# Designing a nanobody against a Mesorhizobium DUF2147 protein

The target is a DUF2147 domain-containing protein from Mesorhizobium: MAACIFALPAKADPTHWIGDTVALRIMERGIICSAGPISLSLDGDALKAKLTASGIELSGALKSNETLEMNGRKGARIYNFTGKREKDLLRGSWIDAGSGCGGTWRAKPDDQATKAN

The starting nanobody, numbered sequentially along its chain: QVQLVETGGGLVQTGGSLRLSCKASGRSLFIYVIGWFRQAPGKERDFVAKIQWVDGDTTYADSVKGRFTISRDNASNMVYLLMNNLKPEDTAVYYCAADLRLSIDQRRPEDYKYWGQGTQVTVSS

Modelled complex:
């Protein structure tokens, strides 16, 4: 009985993603709600992200049903990001329990222009 | 600090429709998740549907997908549950619940701090 040997997949999941967050309100609880670039890395199902303007780091997972969640804290900021992967797009929403701010976010593969992924 | 009041329950025939309403007050719900649960006689409280206020994203129990629709109205702080094609198995007290959004899998009654008093829905044969 021979073992089944597979060649590597023709295309691997992109490991680096870049995008933006958007604040759906300008101010909450007297705090100006900020938004800006986000970078993400995907290693297997493990997600790490950075809100590049503030330096706040997030960690979480991409689940087998293509949903994702990431969380992060820095000072009074308490972030929860949720979303979905749809082909070459990650998107969803975020909240910061510390400030009461929230909004949407999206990201695409960093190397999408090369067609490698 | 969040008060929730359900309305719109009643008696309806199999195949009928009802719309439940949940009025929320006390604080902004912008970063909250609002859910509907139901409890039939002799059973535990079961998840029905939830909505993330910030973007309107929704999740449904498998038993109600395609028949029930959860929605929100930002201007009125209302959450709705439109129930179509009702079955006798949908008979229950329906509860509105709310809490801060901290997890994508926020589907258990224990995940919610604030609860309404419930509204009875009875689906006759």
């Amino acid at each position: 009985m021979a073992a089944c040997i597979f060649a590597l997949p023709a295309k691997a999941d992109p490991t680096h993603w870049i995008g933006d967050t958007v604040a759906l309100r300008i101010m909450e609880r007297g705090i100006i709600c900020s938004a800006g670039p986000i970078s993400l890395s995907l290693d297997g199902d493990a997600l790490k992200a950075k809100l590049t303007a503030s330096g706040i780091e997030l960690s979480g997972a991409l689940k087998s049903n293509e949903t994702l969640e990431m969380n992060g804290r820095k000072g009074a900021r308490i972030y929860n990001f949720t979303g979905k992967r749809e082909k070459d797009l990650l998107r969803g929403s975020w909240i910061d329990a510390g400030s009461g701010c929230g909004g949407t976010w999206r990201a695409k593969p960093d190397d999408q222009a090369t067609k490698a992924n | 600090q969040v008060q929730l009041v359900e309305t719109g329950g009643g008696l309806v025939q199999t195949g009928g429709s009802l719309r439940l309403s949940c009025k929320a007050s006390g604080r902004s719900l912008f970063i909250y998740v609002i859910g509907w649960f139901r409890q039939a006689p002799g059973k535990e409280r079961d998840f029905v549907a939830k909505i993330q206020w910030v973007d309107g994203d929704t999740t449904y129990a498998d038993s109600v997908k395609g028949r029930f629709t959860i929605s929100r109205d930002n201007a009125s702080n209302m959450v709705y549950l439109l129930m179509n094609n009702l079955k006798p198995e949908d008979t229950a007290v329906y509860y509105c619940a709310a809490d801060l959004r901290l997890s994508i899998d926020q589907r258990r009654p224990e995940d919610y701090k604030y609860w309404g008093q419930g509204t009875q829905v009875t689906v006759s044969s």

All structures and outcomes here come from comparing computed models, and none is measured.

1. The first variant makes three CDR1 replacements: S28W, F30Y and I31Y. In the starting template, S28 grazes the target's R25, F30 rests on its L24, R25 and G102, and I31 sits against its I95 and G100. Does the variant gain or lose affinity? It is predicted to lose a great deal, and no reliable binding mode emerges. Three larger side chains may crowd the loop, though none can be blamed individually.

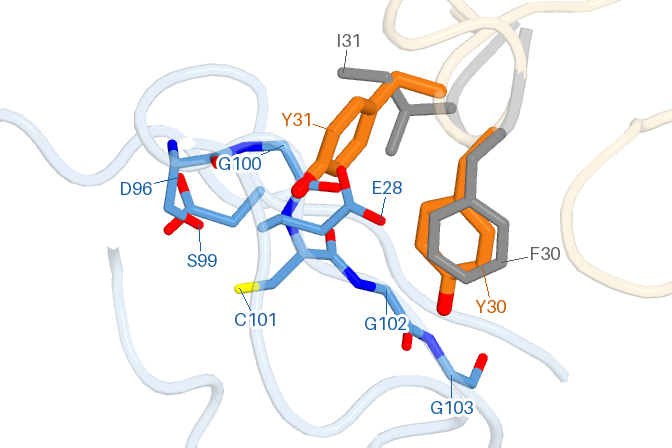
I31Y and F30Y laid onto the template's pose near target residues E28, D96 and G100 to G103, with old side chains gray, new ones orange and the target blue. In every panel, a dashed line is a polar contact in that particular model; the discussion ignores those that don't recur across predictions.

2. I104L changes a CDR3 residue that packs against the target's E69 and T82 and hydrogen-bonds to E69 through its backbone. True or false: this variant binds less tightly? False; it is predicted to bind more tightly. Leucine keeps those contacts and also reaches the target's K63, probably because it branches farther from the backbone than isoleucine does. I104L joins the template.

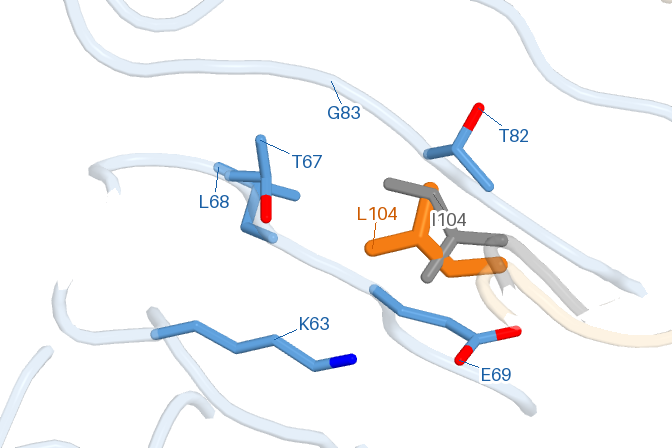
I104L beside the target's K63, E69 and T82.

3. Next come F30L in CDR1, Q52R in CDR2 and R101A in CDR3. F30 lies on the target's L24, R25 and G102, while Q52 brushes its T82 and S93. R101 hydrogen-bonds to the target's N80 and S93 and leans on W94 and I95. Does this variant outperform the template? Yes, in the prediction it does. L30 and A101 make only light contact, but R52 now hydrogen-bonds to the target's N80. The binder's V54, L100 and L102 gain packing on the target's S93, A97 and I78 respectively, while L104 loses its packing on K63. Removing the long R101 may let CDR3 settle as R52 takes over at N80, but the credit cannot be divided. All three replacements are carried forward.

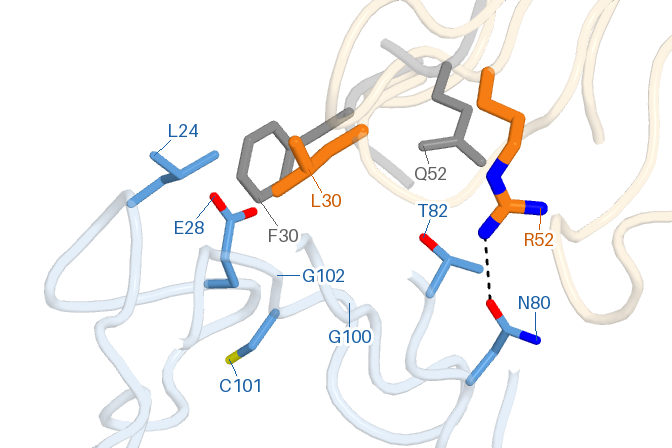
F30L and Q52R with the target's L24, E28, N80, T82 and G100 to G102.

4. I31 now packs on the target's I95, A97 and G100. The binder's D55, in CDR2, touches and hydrogen-bonds to the target's S93, and L104 holds E69 and T82. If I introduce I31M, D55E and L104I, does binding go down? Yes, predicted binding drops sharply, leaving no trustworthy pose. L104I undoes an earlier gain, and the longer methionine and glutamate may fit poorly where shorter residues already reach the target.

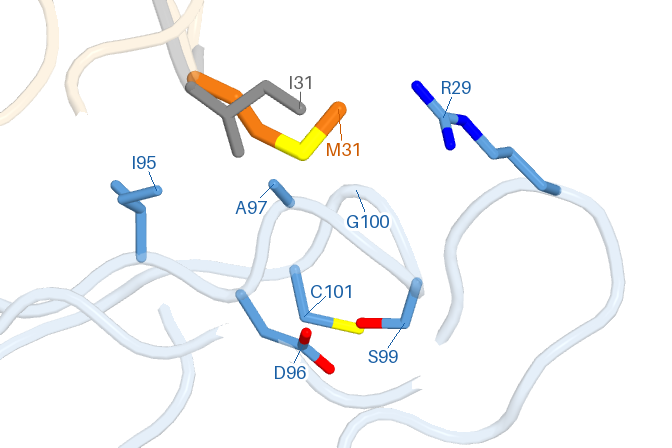
I31M laid onto the template's pose near the target's I95, A97 and G100.

5. This variant combines L30M, I31E and L104I. L30 skims the target around L24 and G102, I31 covers its I95, A97 and G100, and L104 lies against its E69 and T82. What happens to binding? It likely falls a long way, as the complex cannot be modelled with confidence. Glutamate would put a charge on a largely nonpolar patch close to the target's acidic D96, a plausible cost, though the other replacements may contribute.

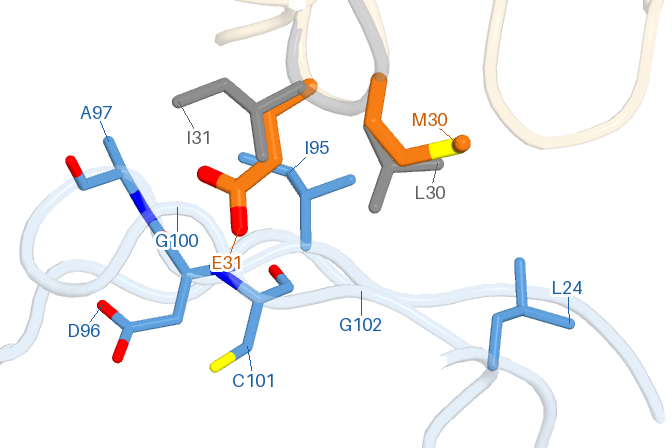
I31E and L30M laid onto the template's pose near the target's L24, I95, D96 and G100.

6. V54, in CDR2, packs against the target's S93 and I95. In CDR3, A101 lightly touches the target's N80 and I95, and S103 its E69 and N80. How would you characterise the effect of V54M, A101H and S103R? Strongly unfavourable in the model, which finds no convincing placement. Every replacement adds bulk over the target's strands, so crowding is a reasonable guess.

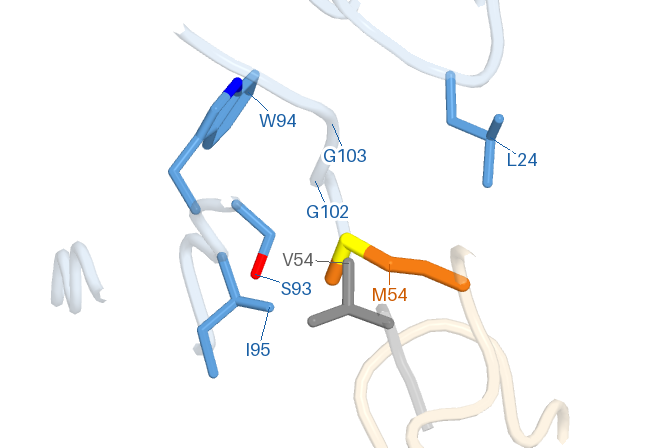
V54M beside the target's S93, W94, I95, G102 and G103.

7. I31Y is now tried alone, replacing the isoleucine that sits on the target's I95, A97 and G100. Is affinity gained or lost? The predicted loss is large, with no dependable pose, and here a single replacement is responsible. A compact aliphatic side chain can nestle against the backbone exposed at a glycine, whereas tyrosine's rigid ring probably needs more room than this patch offers.

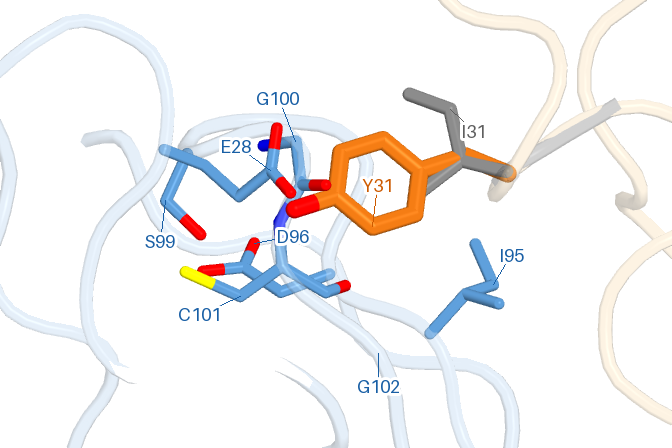
I31Y laid onto the template's pose near the target's I95, D96 and G100.

8. V54F replaces the valine that rests on the target's S93 and I95. True or false: the variant binds less tightly than the template? True, and by a wide predicted margin, with the binder's placement left uncertain. Both residues are hydrophobic, so size and shape are the likely problem. A phenyl ring may hold CDR2 away from a strand that valine already meets.

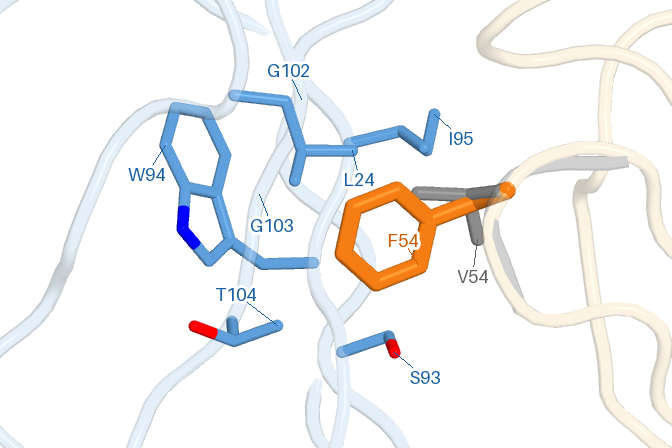
V54F laid onto the template's pose near the target's S93, I95, G102 and G103.

9. This variant carries R27D, I31N and A101L. The binder's R27, in CDR1, lies near the like-charged R29 of the target. I31 packs on the target's I95, A97 and G100, and A101 grazes its N80 and I95. Is it correct to say that the variant beats the template? No; it is predicted to do far worse and has no credible pose. Aspartate should remove the repulsion, but any benefit may be swamped by a polar residue at 31 or extra bulk at 101.

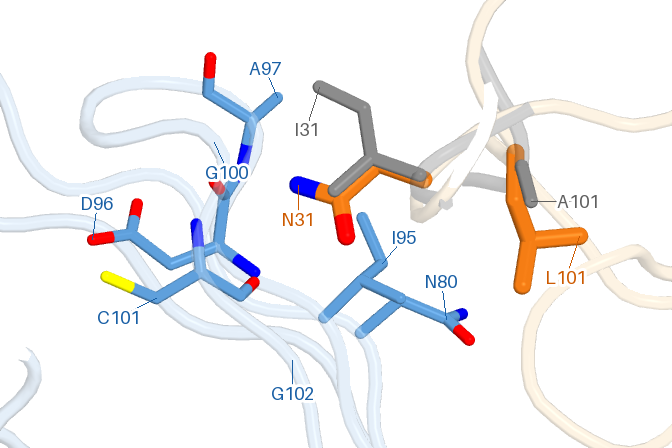
I31N and A101L laid onto the template's pose near the target's N80, I95, A97 and G100.

10. D105, in CDR3, formed a salt bridge with the target's K63 in the starting design and only just reaches it in the template. If I introduce D105F, does binding go down? Yes, the computed drop is steep, even though phenylalanine packs against K63. The contacts do not explain a loss this large. Aspartate may offer a useful charge near the lysine, or help shape the loop.

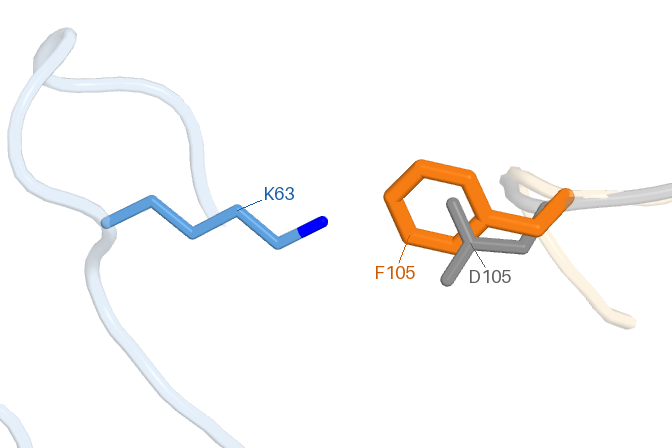
D105F beside the target's K63.

11. L104F replaces the leucine that packs on the target's E69 and T82 and makes a backbone hydrogen bond to E69. What happens to binding? It likely goes down. The ring touches the target's E69 and N71, but both the T82 packing and the hydrogen bond disappear. Leucine and isoleucine each preserve them, which suggests that the larger ring pulls this stretch of CDR3 out of position.

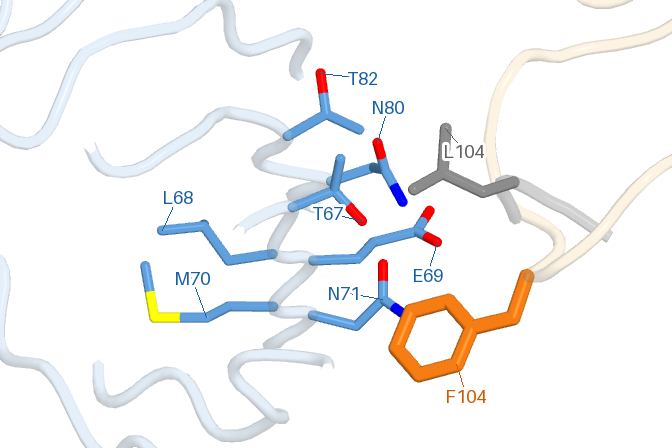
L104F with the target's E69, N71 and T82.

12. D55S shortens the CDR2 residue that packs against and hydrogen-bonds to the target's S93. How is binding affected? Very unfavourably, according to the model. Serine hardly reaches S93, and the binder's L100 loses its packing on the target's A97. The binder's R52 picks up the target's T82 and S93, and V54 picks up G103, without making up the difference. Aspartate's reach and ability to accept a hydrogen bond probably help seat the binder.

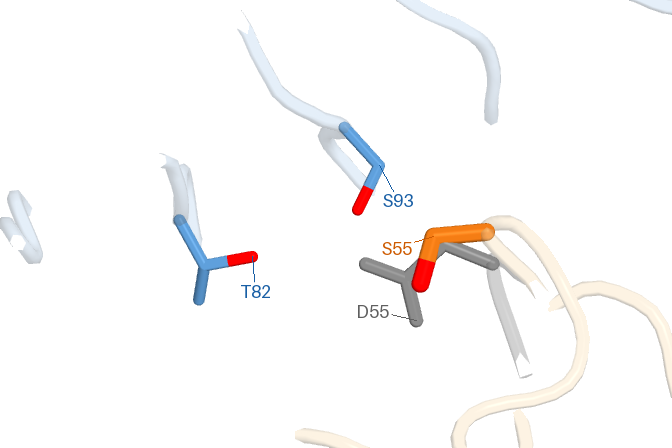
D55S with the target's T82 and S93.

13. L100W, A101P and S103A all fall in CDR3. L100 rests on the target's A97, A101 brushes its N80 and I95, and S103 brushes its E69 and N80. Does the variant gain or lose affinity? It is expected to lose heavily, and no well-defined complex results. Tryptophan may be too large or proline may distort the loop, but this variant cannot separate their effects from that of S103A.

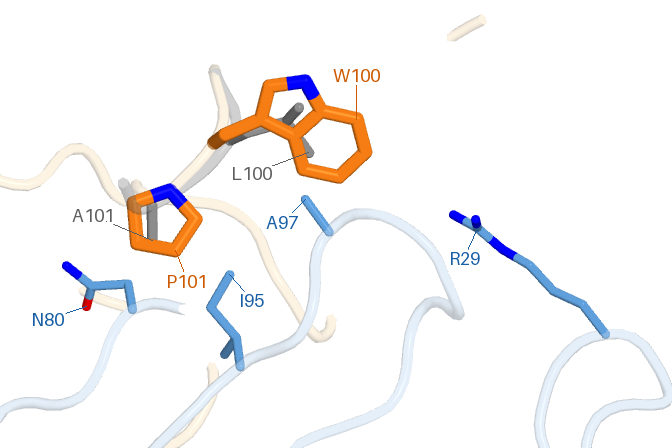
L100W and A101P laid onto the template's pose near the target's R29, N80, I95 and A97.

14. L30I alters a CDR1 residue in loose contact with the target's L24, E28, I95 and G100 to G102. True or false: this variant binds less tightly? False; predicted binding is roughly equal. Isoleucine packs on the target's G102 to no clear advantage, suggesting that this position has some freedom in shape. The template keeps leucine.

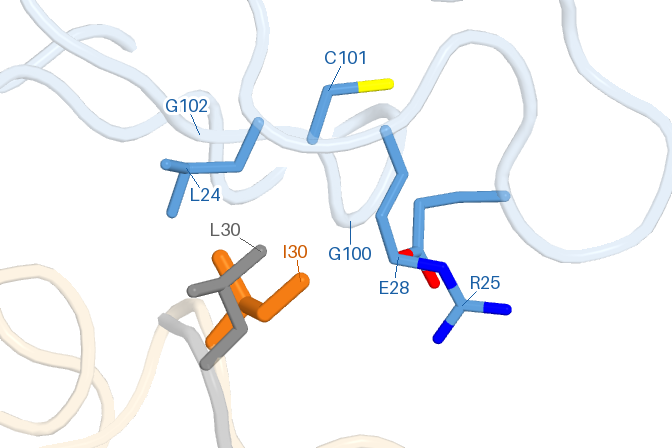
L30I with the target's L24, E28 and G100 to G102.

15. A101P is now made alone, at the alanine that lightly touches the target's N80 and I95. Does it outperform the template? No; the prediction is far poorer and gives no secure pose. Both arginine and alanine allow a modelled complex here, so the backbone is the likelier culprit. Proline restricts its angles and removes its amide hydrogen, right beside the binder's L102, whose backbone hydrogen-bonds to the target's N80.

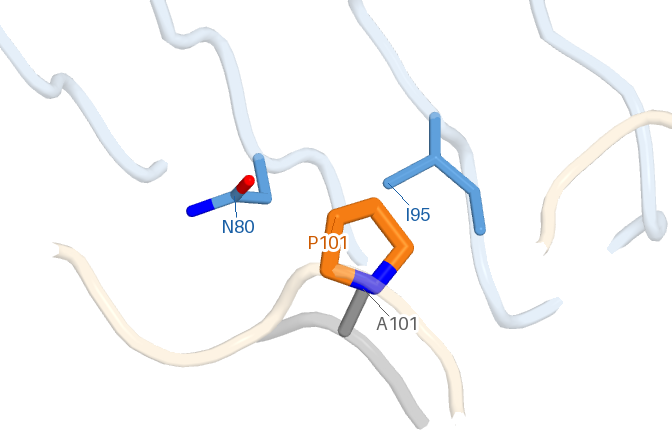
A101P beside the target's N80 and I95.

16. In CDR1, R27 sits near the target's positive R29, L30 skims the area around its L24 and G102, and I31 packs on its I95, A97 and G100. If I introduce R27H, L30Y and I31T, does binding go down? Yes, it is predicted to fall markedly, with no reliable docking. Threonine is branched like isoleucine but smaller and more polar, so it may cover the patch poorly. The other replacements could also be responsible.

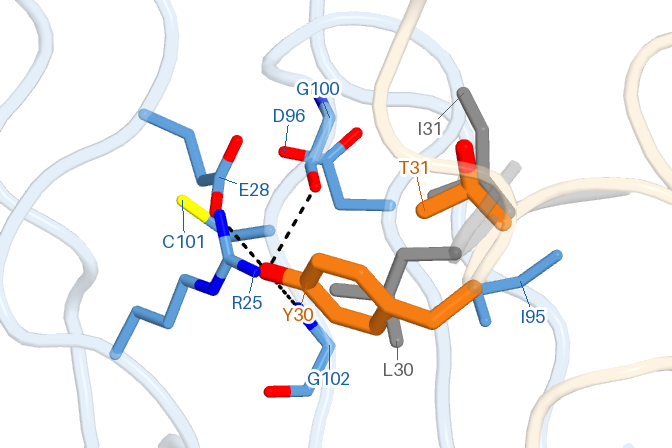
L30Y and I31T with the target's R25, E28, I95 and G100 to G102.

17. This CDR3 variant combines L100M, L102T and S103T. L100 packs on the target's A97, L102 packs on its I78 and makes a backbone hydrogen bond to N80, and S103 grazes its E69 and N80. What happens to binding? It likely drops substantially, and the model cannot place the binder confidently. Threonine at 102 may give up hydrophobic contact with I78, and adjacent branched threonines could reshape the loop, though neither idea is tested alone.

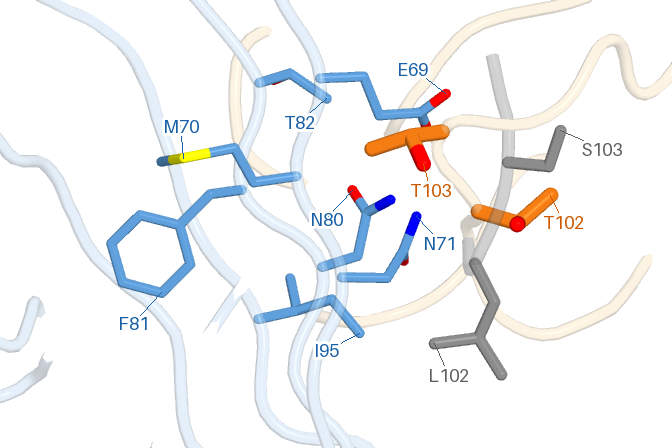
L102T and S103T laid onto the template's pose near the target's E69, N71, N80 and T82.

The best design is the template from variant 3, carrying F30L, Q52R, R101A and I104L. It has a confidently modelled interface and is predicted to bind far better than the starting nanobody.

Its sequence is: QVQLVETGGGLVQTGGSLRLSCKASGRSLLIYVIGWFRQAPGKERDFVAKIRWVDGDTTYADSVKGRFTISRDNASNMVYLLMNNLKPEDTAVYYCAADLALSLDQRRPEDYKYWGQGTQVTVSS

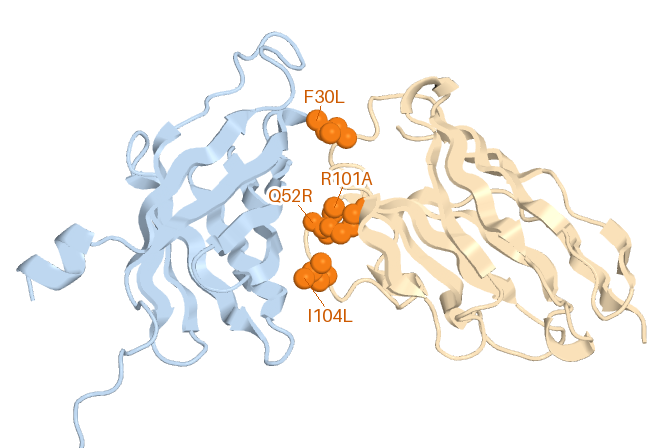
The final complex, with the target pale blue, the binder pale orange and side chains that differ from the start as orange spheres.

The predictions favour compact aliphatic side chains laid against this target's strands and neighbouring loops. The binder's I31 covers the target's I95, A97 and G100, and V54 meets its S93 and I95. In CDR3, L100 rests on the target's A97, L102 on I78, and L104 on E69 and T82. Leucine does better than isoleucine or phenylalanine at binder position 104, while position 30 accepts leucine or isoleucine about equally.

Among polar residues, the models favour keeping the binder's D55 for its hydrogen bond to the target's S93, and D105 near the target's K63. They also favour R52, which bonds to the target's N80, together with a small A101, although that support comes only from a combined replacement. The backbone hydrogen bonds from the binder's L102 and L104 to the target's N80 and E69 appear worth preserving.

The clearest things to avoid, each predicted to hurt on its own, are tyrosine at binder position 31, phenylalanine at 54, 104 or 105, serine at 55 and proline at 101.